# Fitting a minibinder to a GAF domain

A surface that mixes oily side chains, charges and exposed backbone poses a chemical problem: a binder must cover the nonpolar patches while replacing the water it strips from polar groups. Here that surface belongs to a GAF domain-containing protein from Pseudomonadota.

Target: MSPADTFVALHRAVEAASGATLFTVTILDSERQLARRVYSSNANDYPVTGTKPVNANAWTAQVIDRGEVFVANSTAEFAPYFADHALINALGCEAAVNIPVSVDGQVVGTVNVLGARDIFTKDRVAGLNEVVTDHLRALISAFDQVSMEE

Starting binder: SSYFFFFELNEEEEKMLEKYNKINDEFMEYDEKHGVSEELREEFNKFMRELLRRMMEYIEKKR

Computed backbone of the complex, before any changes:
Amino acid sequence: MSPADTFVALHRAVEAASGATLFTVTILDSERQLARRVYSSNANDYPVTGTKPVNANAWTAQVIDRGEVFVANSTAEFAPYFADHALINALGCEAAVNIPVSVDGQVVGTVNVLGARDIFTKDRVAGLNEVVTDHLRALISAFDQVSMEE
Amino acid sequence: SSYFFFFELNEEEEKMLEKYNKINDEFMEYDEKHGVSEELREEFNKFMRELLRRMMEYIEKKR
């Protein structure tokens, strides 16, 4: 299964579990502190990116260093970490979930789901975690195949 | 954050982005306190998408 097929299948499962106004996948190189968005459900308005540096903050400590899910159900909760929160809002998103994907205790990517304010209830977050777990083998394989370099 | 590392912004570009974020945040605060129609919210969102697109094009062109 190609990386693109994996990300499409994951996107469909995420839509079923919680709904998603915006769905993206990011790969991470924690040693080099680099990230790249490699999939977006809105290619026109929120495209994939080239390789970018990751700046350490409380979000990176939680998601990258500790491998913990980040959940924000309002713009105020994610605005300190997302410099483009105005664009996120303009796309109709006021809530975000970032689910880290780990290999041998190291985060190698994130699955990112954005939607309306307050949409990410505990049950929906649990459902999203289950979806990512169910696709974990395919995601790890896809991350091995996609390039950090554009 | 991990979503937004399209370009590493210089100091002036960061200030420009901060101004656009402020416009957005003031609208969102007004909406939360008073409520706006769905039509007005969509019009504002459309305006912000165009503004941010033009900013990114300006930044990219200078590189």

All structures and binding effects here are model predictions, and experiments might show something different.

The 63-residue binder begins with an aromatic loop lying against target Arg37, Tyr46, Thr49, Lys52 and Asp84. Two helices follow, meeting the target mainly from Ala83 to Ala90. Each round makes two swaps in the parent sequence, the best binder so far, so its outcome belongs to the pair.

## Round 1: asparagine in place of Phe4, valine in place of Arg41

Is this variant a stronger or a weaker candidate?

Prediction: much weaker, it seems. The loop's Phe4 rests on target Tyr46 and Asp84, whereas asparagine only grazes the surface. Valine drops Arg41's faint contact with target Glu94, and the binder shifts. Losing the ring's broad nonpolar face is a plausible cost.

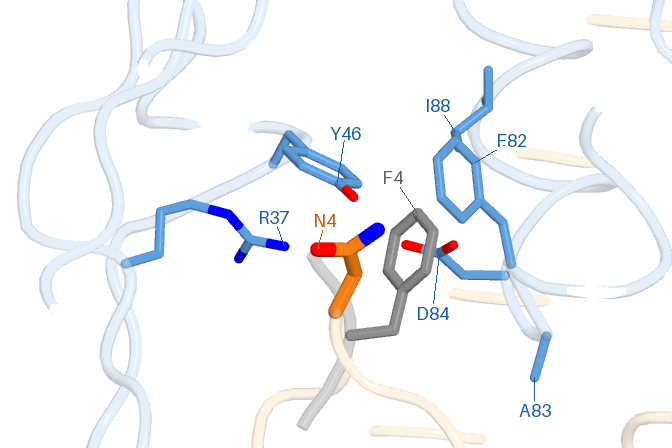
Asparagine in place of Phe4 near target Arg37, Tyr46 and Asp84, with the old side chain gray, the new one orange and target residues blue. Here and below, any dashes link polar atoms that lie close in one sampled model; the text goes by what most predictions agree on, which may be fewer bonds.

## Round 2: phenylalanine in place of Met28, methionine in place of Arg53

Is binding tightened or loosened?

Prediction: greatly loosened, by the look of it. On the first helix, Phe28 keeps methionine's contact with target Asn89 and adds Glu94. On the second, Met53 touches target Asp45 but cannot form arginine's salt bridge. Binder Arg49 takes over that bridge, giving up its hydrogen bond to the target's Ala90 backbone.

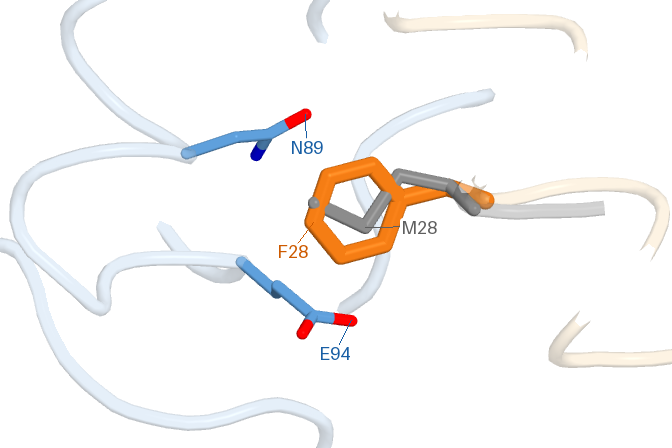
Phenylalanine in place of Met28, beside target Asn89 and Glu94.

## Round 3: histidine in place of Phe4, glycine in place of Arg41

What verdict would you give these swaps?

Prediction: very unfavourable; binding falls steeply. Neither newcomer holds a contact, and the binder moves. Histidine's smaller, more polar ring may be a poor substitute against target Tyr46, while glycine could destabilize the second helix.

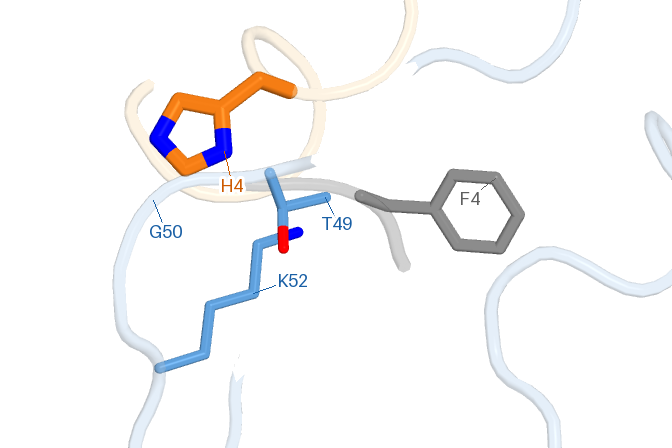
Histidine in place of Phe4 near target Thr49, Gly50 and Lys52, with the old binder overlaid on the new pose.

## Round 4: phenylalanine in place of Tyr3, threonine in place of Asp25

Does this pair leave binding intact?

Prediction: no, it impairs binding. Position 3 trades a backbone hydrogen bond to target Arg37 for packing on Trp59. On the first helix, threonine loses Asp25's hydrogen bond to target His85, which the new ring contact may not repay.

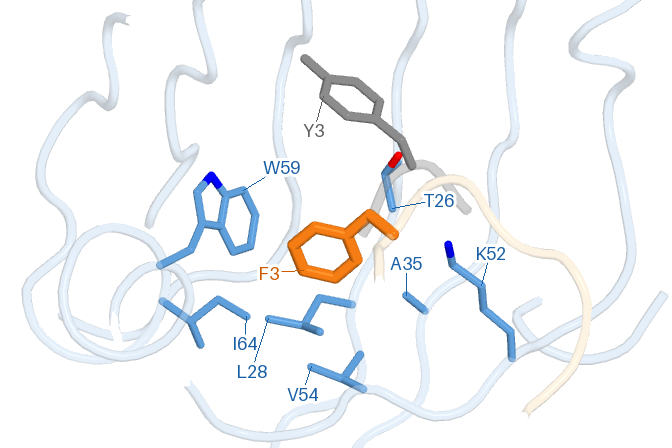
Phenylalanine in place of Tyr3, near target Lys52, Val54 and Trp59.

## Round 5: arginine in place of Ser1, phenylalanine in place of Tyr20

Would this make a stronger or a weaker candidate?

Prediction: weaker, it appears. Ser1 has no lasting contact, while arginine brushes target Arg37 and Lys52, among others, and may be repelled by their charge. Either ring at position 20 only skims target Ala86.

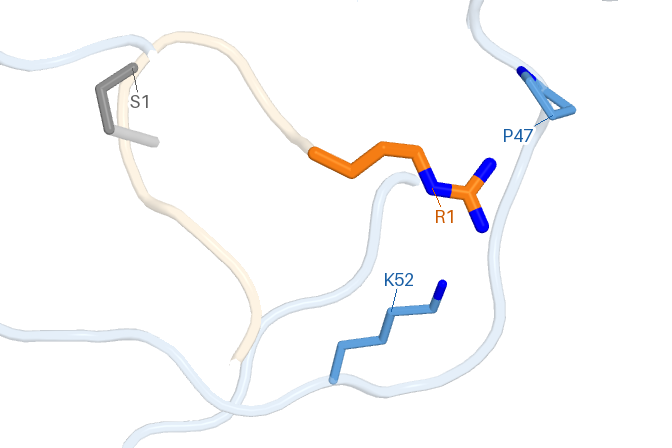
Arginine in place of Ser1 near target Pro47 and Lys52, with the old binder overlaid on the new pose.

## Round 6: arginine in place of Asn24, glutamine in place of Arg53

Does the hold on the target tighten or loosen?

Prediction: it loosens sharply. In the parent sequence, Asn24 nestles against target Ala86 and hydrogen-bonds to Asn89, while Arg53 pairs with target Asp45. The variant has no reliable placement, so crowding at 24 and lost charge at 53 remain only possible causes.

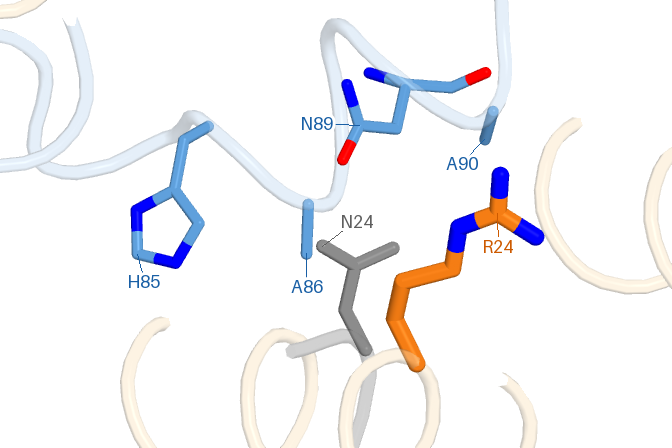
Arginine in place of Asn24, near target His85, Ala86, Asn89 and Ala90.

## Round 7: leucine in place of Tyr20, histidine in place of Asn21

How would you judge this pair?

Prediction: unfavourable; binding goes down. Asn21 hydrogen-bonds to the target backbone at Ala83 and Ala86, but histidine keeps only the Ala83 bond. The compact amide probably fits this spot better. Leucine loses Tyr20's light touch on target Ala86.

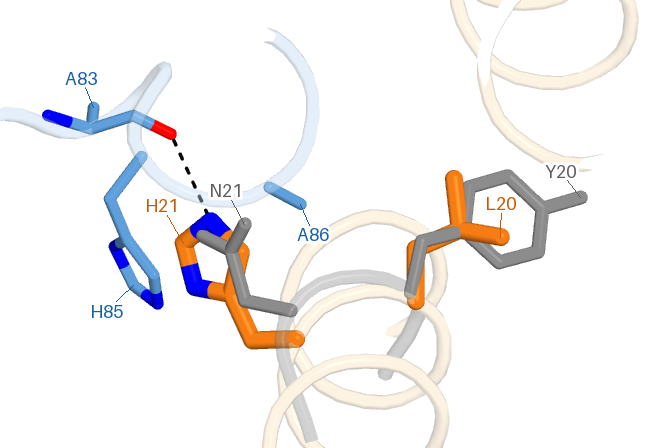
Histidine in place of Asn21 and leucine in place of Tyr20, beside target Ala83, His85 and Ala86.

## Round 8: leucine in place of Phe6, glycine in place of Asn45

Is binding preserved?

Prediction: no, it is badly impaired. Leucine fails to keep Phe6's packing on target Thr49, and glycine scarcely reaches target Ala90, where Asn45 rests. The binder shifts, perhaps because both loop and second helix lose support.

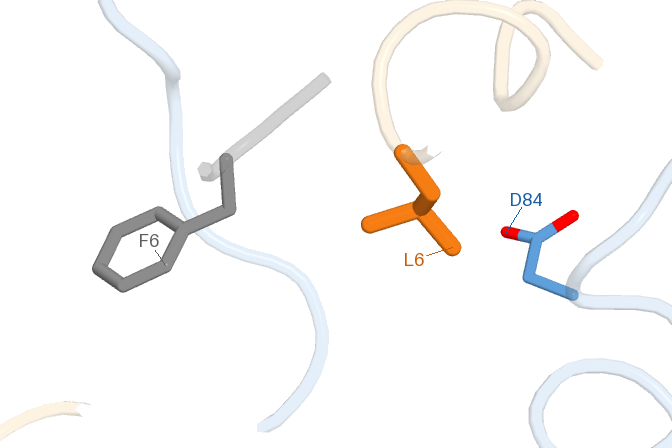
Leucine in place of Phe6 near target Asp84, with the old binder overlaid on the new pose.

## Round 9: tyrosine in place of Phe4, arginine in place of Met56

Stronger candidate, or weaker?

Prediction: stronger, it seems. Tyr4 lightly touches target Asp84 and Leu87, losing phenylalanine's packing on Tyr46. Arg56 grazes target Asn44 and Pro47, where methionine had no stable partner. These faint contacts explain little, but the binder resettles with its Tyr3 against target Lys52 and Pro53, which may help. Both swaps enter the parent sequence.

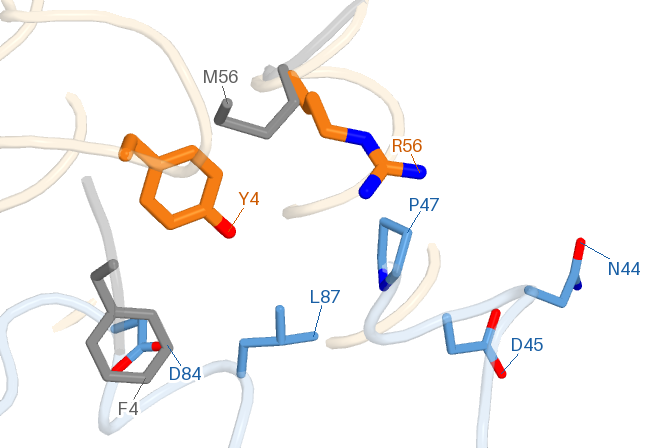
Tyrosine in place of Phe4 and arginine in place of Met56 near target Asn44, Pro47, Asp84 and Leu87, with the old binder overlaid on the new pose.

## Round 10: threonine in place of Ser1, threonine in place of Asn24

Is binding tightened or loosened?

Prediction: much loosened. Position 1 stays marginal, near target Asn55. Thr24 still packs on target Ala86 and Asn89 but loses the hydrogen bond, probably for lack of reach. Binder Tyr3 also leaves target Lys52 and Pro53.

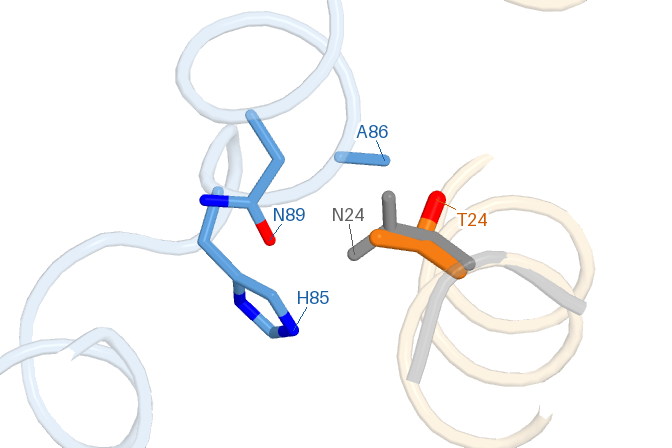
Threonine in place of Asn24, beside target His85, Ala86 and Asn89.

## Round 11: threonine in place of Ser1, valine in place of Asn45

What is your verdict here?

Prediction: strongly unfavourable. Thr1 remains peripheral and valine, like asparagine, packs on target Ala90, so the direct contacts offer little explanation. Elsewhere, binder Phe5 comes off target Pro47 and Leu87, and binder Met28 off target Asn89.

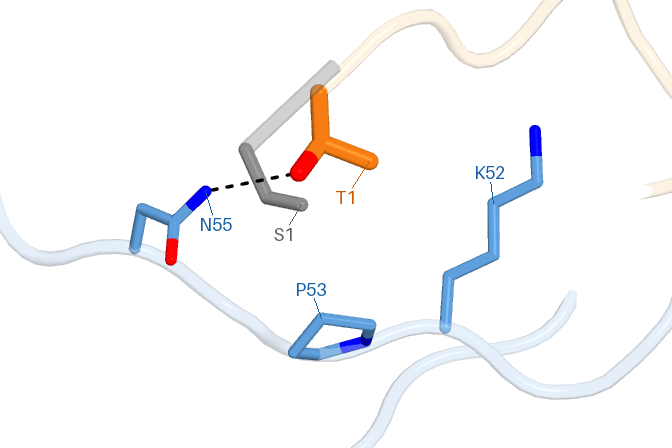
Threonine in place of Ser1 near target Lys52, Pro53 and Asn55, with the old binder overlaid on the new pose.

## Round 12: phenylalanine in place of Tyr3, tryptophan in place of Asn24

Does binding survive intact?

Prediction: no, it suffers greatly. With no dependable pose, nothing can be said about what replaces Tyr3's packing on target Lys52 and Pro53 or Asn24's bond to target Asn89. Tryptophan may be too bulky against the target's helix.

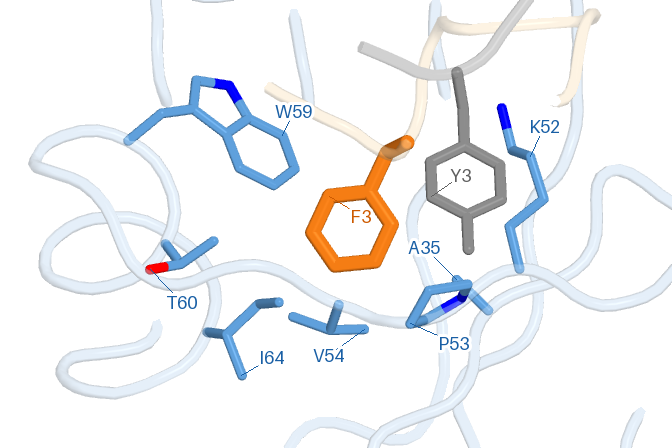
Phenylalanine in place of Tyr3 near target Lys52, Pro53 and Trp59, with the variant overlaid on the earlier pose.

## Round 13: isoleucine in place of Phe5, glutamine in place of Asp25

Is this candidate stronger or weaker?

Prediction: weaker, it seems. Isoleucine gives up Phe5's packing on target Pro47 and Leu87, and glutamine loses Asp25's bond to target His85. Binder Asn21 bonds to that histidine instead, apparently without making up the loss.

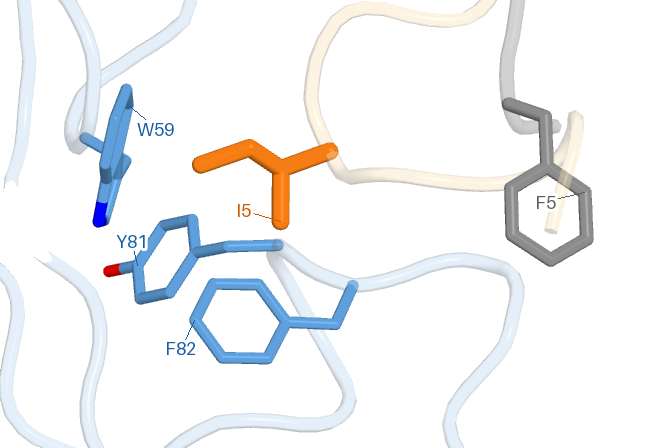
Isoleucine in place of Phe5 near target Trp59, Tyr81 and Phe82, with the old binder overlaid on the new pose.

## Round 14: valine in place of Phe5, phenylalanine in place of Arg49

Tighter binding, or looser?

Prediction: seemingly neither. Valine keeps target Pro47 but lets go of Leu87. Phe49 exchanges arginine's hydrogen bond to target Ala90 for packing on Asp45, Leu87 and Leu91. One ring may compensate for the other by covering that leucine patch. The parent sequence is unchanged.

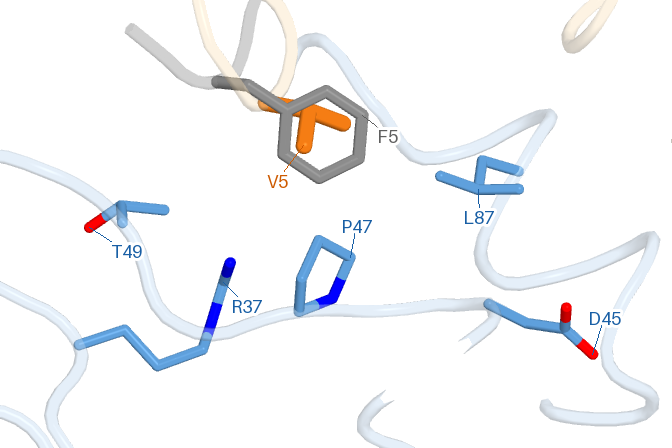
Valine in place of Phe5, near target Pro47, Thr49 and Leu87.

## Round 15: serine in place of Tyr3, phenylalanine in place of Leu52

What verdict do these swaps deserve?

Prediction: favourable; binding goes up. Where tyrosine packs on target Lys52 and Pro53, Ser3 hydrogen-bonds to Lys52 and makes backbone bonds with it and Arg37. Binder Phe5 gains a backbone bond to that lysine too, suggesting that a small residue lets the loop lie closer. On the second helix, Phe52 covers target Ala86 and Leu87, as leucine does, with a broader side chain. Both swaps join the parent sequence.

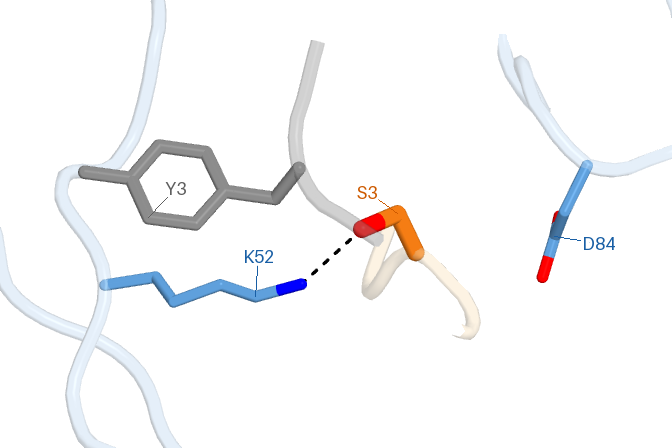
Serine in place of Tyr3 near target Lys52 and Asp84, with the old binder overlaid on the new pose.

## Round 16: glutamate in place of Phe5, phenylalanine in place of Asn45

Is binding left intact?

Prediction: no, it declines. Glu5 retains the backbone bond to target Lys52, and Phe45 adds target Asn89 to its Ala90 contact. The contacts do not account for the decline, though partly burying glutamate's charge could be costly.

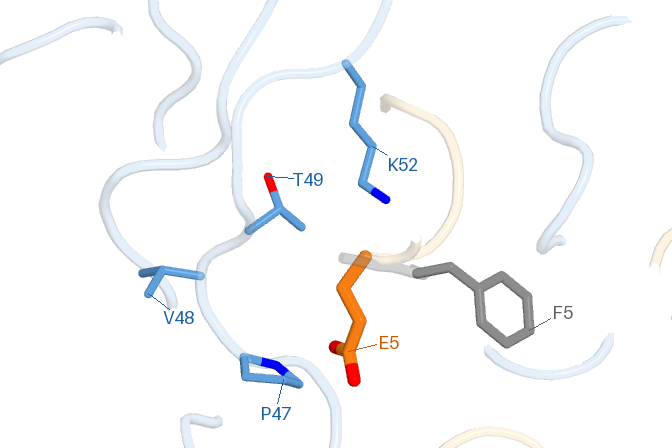
Glutamate in place of Phe5, near target Pro47, Val48, Thr49 and Lys52.

## Round 17: leucine in place of Phe6, glutamate in place of Asp25

Would you expect a stronger or a weaker candidate?

Prediction: weaker, it appears. Phe6 packs on target Thr49 and Gly50, with a backbone bond to the glycine; leucine merely brushes target Asn55. Glu25 keeps aspartate's charge but loses target His85, suggesting that length matters there.

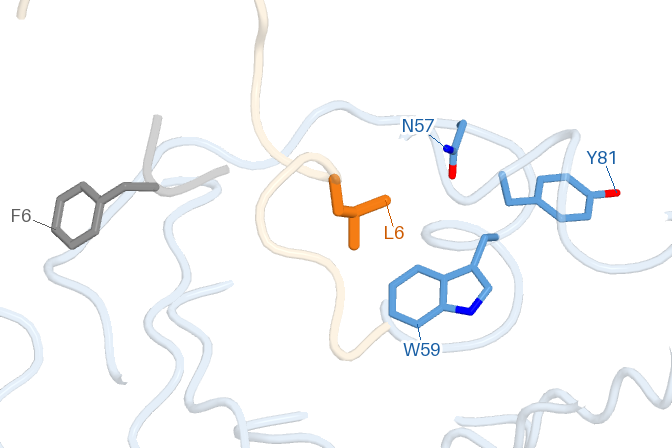
Leucine in place of Phe6 near target Asn57, Trp59 and Tyr81, with the old binder overlaid on the new pose.

## Round 18: aspartate in place of Phe5, isoleucine in place of Phe52

Does binding tighten or loosen?

Prediction: it loosens considerably. Asp5 forms a salt bridge with target Arg37 but abandons the backbone bond to target Lys52. Isoleucine still covers target Ala86 and Leu87. The binder shifts, so the new charge pair may come at the expense of overall fit.

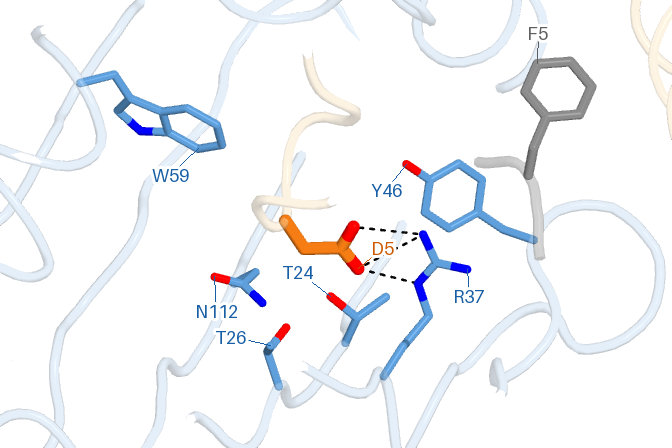
Aspartate in place of Phe5 near target Arg37, Tyr46 and Trp59, with the old binder overlaid on the new pose.

## Round 19: threonine in place of Phe5, threonine in place of Asn24

How do you rate this pair?

Prediction: very unfavourable; binding drops steeply. Thr5 loses the backbone bond to target Lys52 and only skims Arg37, Thr49 and Asp84. Thr24 again packs without bonding to target Asn89. Loop and helix each seem to lose an anchor.

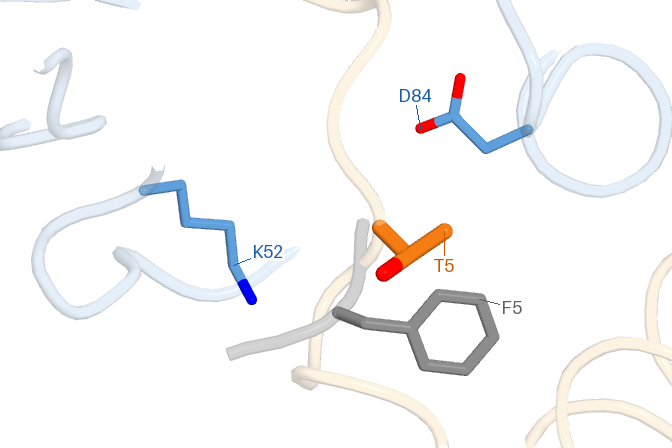
Threonine in place of Phe5, near target Lys52 and Asp84.

## What this target wants

The best design comes from round 15. It carries Ser3, Tyr4, Phe52 and Arg56, has a confidently modelled interface and is predicted to bind better than the starting binder.

Final binder: SSSYFFFELNEEEEKMLEKYNKINDEFMEYDEKHGVSEELREEFNKFMRELFRRMREYIEKKR

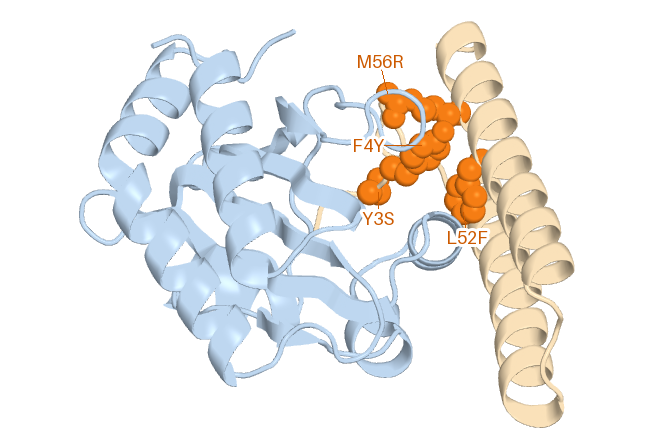
The final complex, with the target pale blue, the binder pale orange and the changed side chains as orange spheres.

Since no swap is tested alone, these preferences are inferences. In the binder's loop, the predictions favor a small polar residue at 3, with the backbone bonding to target Arg37 and Lys52. They favor rings at 4, where tyrosine finally lies against target Tyr46, Pro47, Asp84 and Leu87, and at 6, over target Thr49 and Gly50. Phenylalanine is the safest choice at 5, although valine is tolerated alongside Phe49.

On the first helix, they favor short polar side chains: Asn21 for the target backbone at Ala83 and Ala86, Asn24 for target Asn89, and Asp25 for target His85. On the second, they favor Asn45 against target Ala90, nonpolar Phe52 over target Ala86 and Leu87, and Arg56 reaching target Pro47 and the Val48 backbone, despite the like charge of target Arg37 nearby.

The predictions discourage smaller polar residues at binder position 4, acids at 5, leucine at 6, removing arginine from 41 or 53, and resizing the hydrogen-bonding side chains at 21, 24 and 25.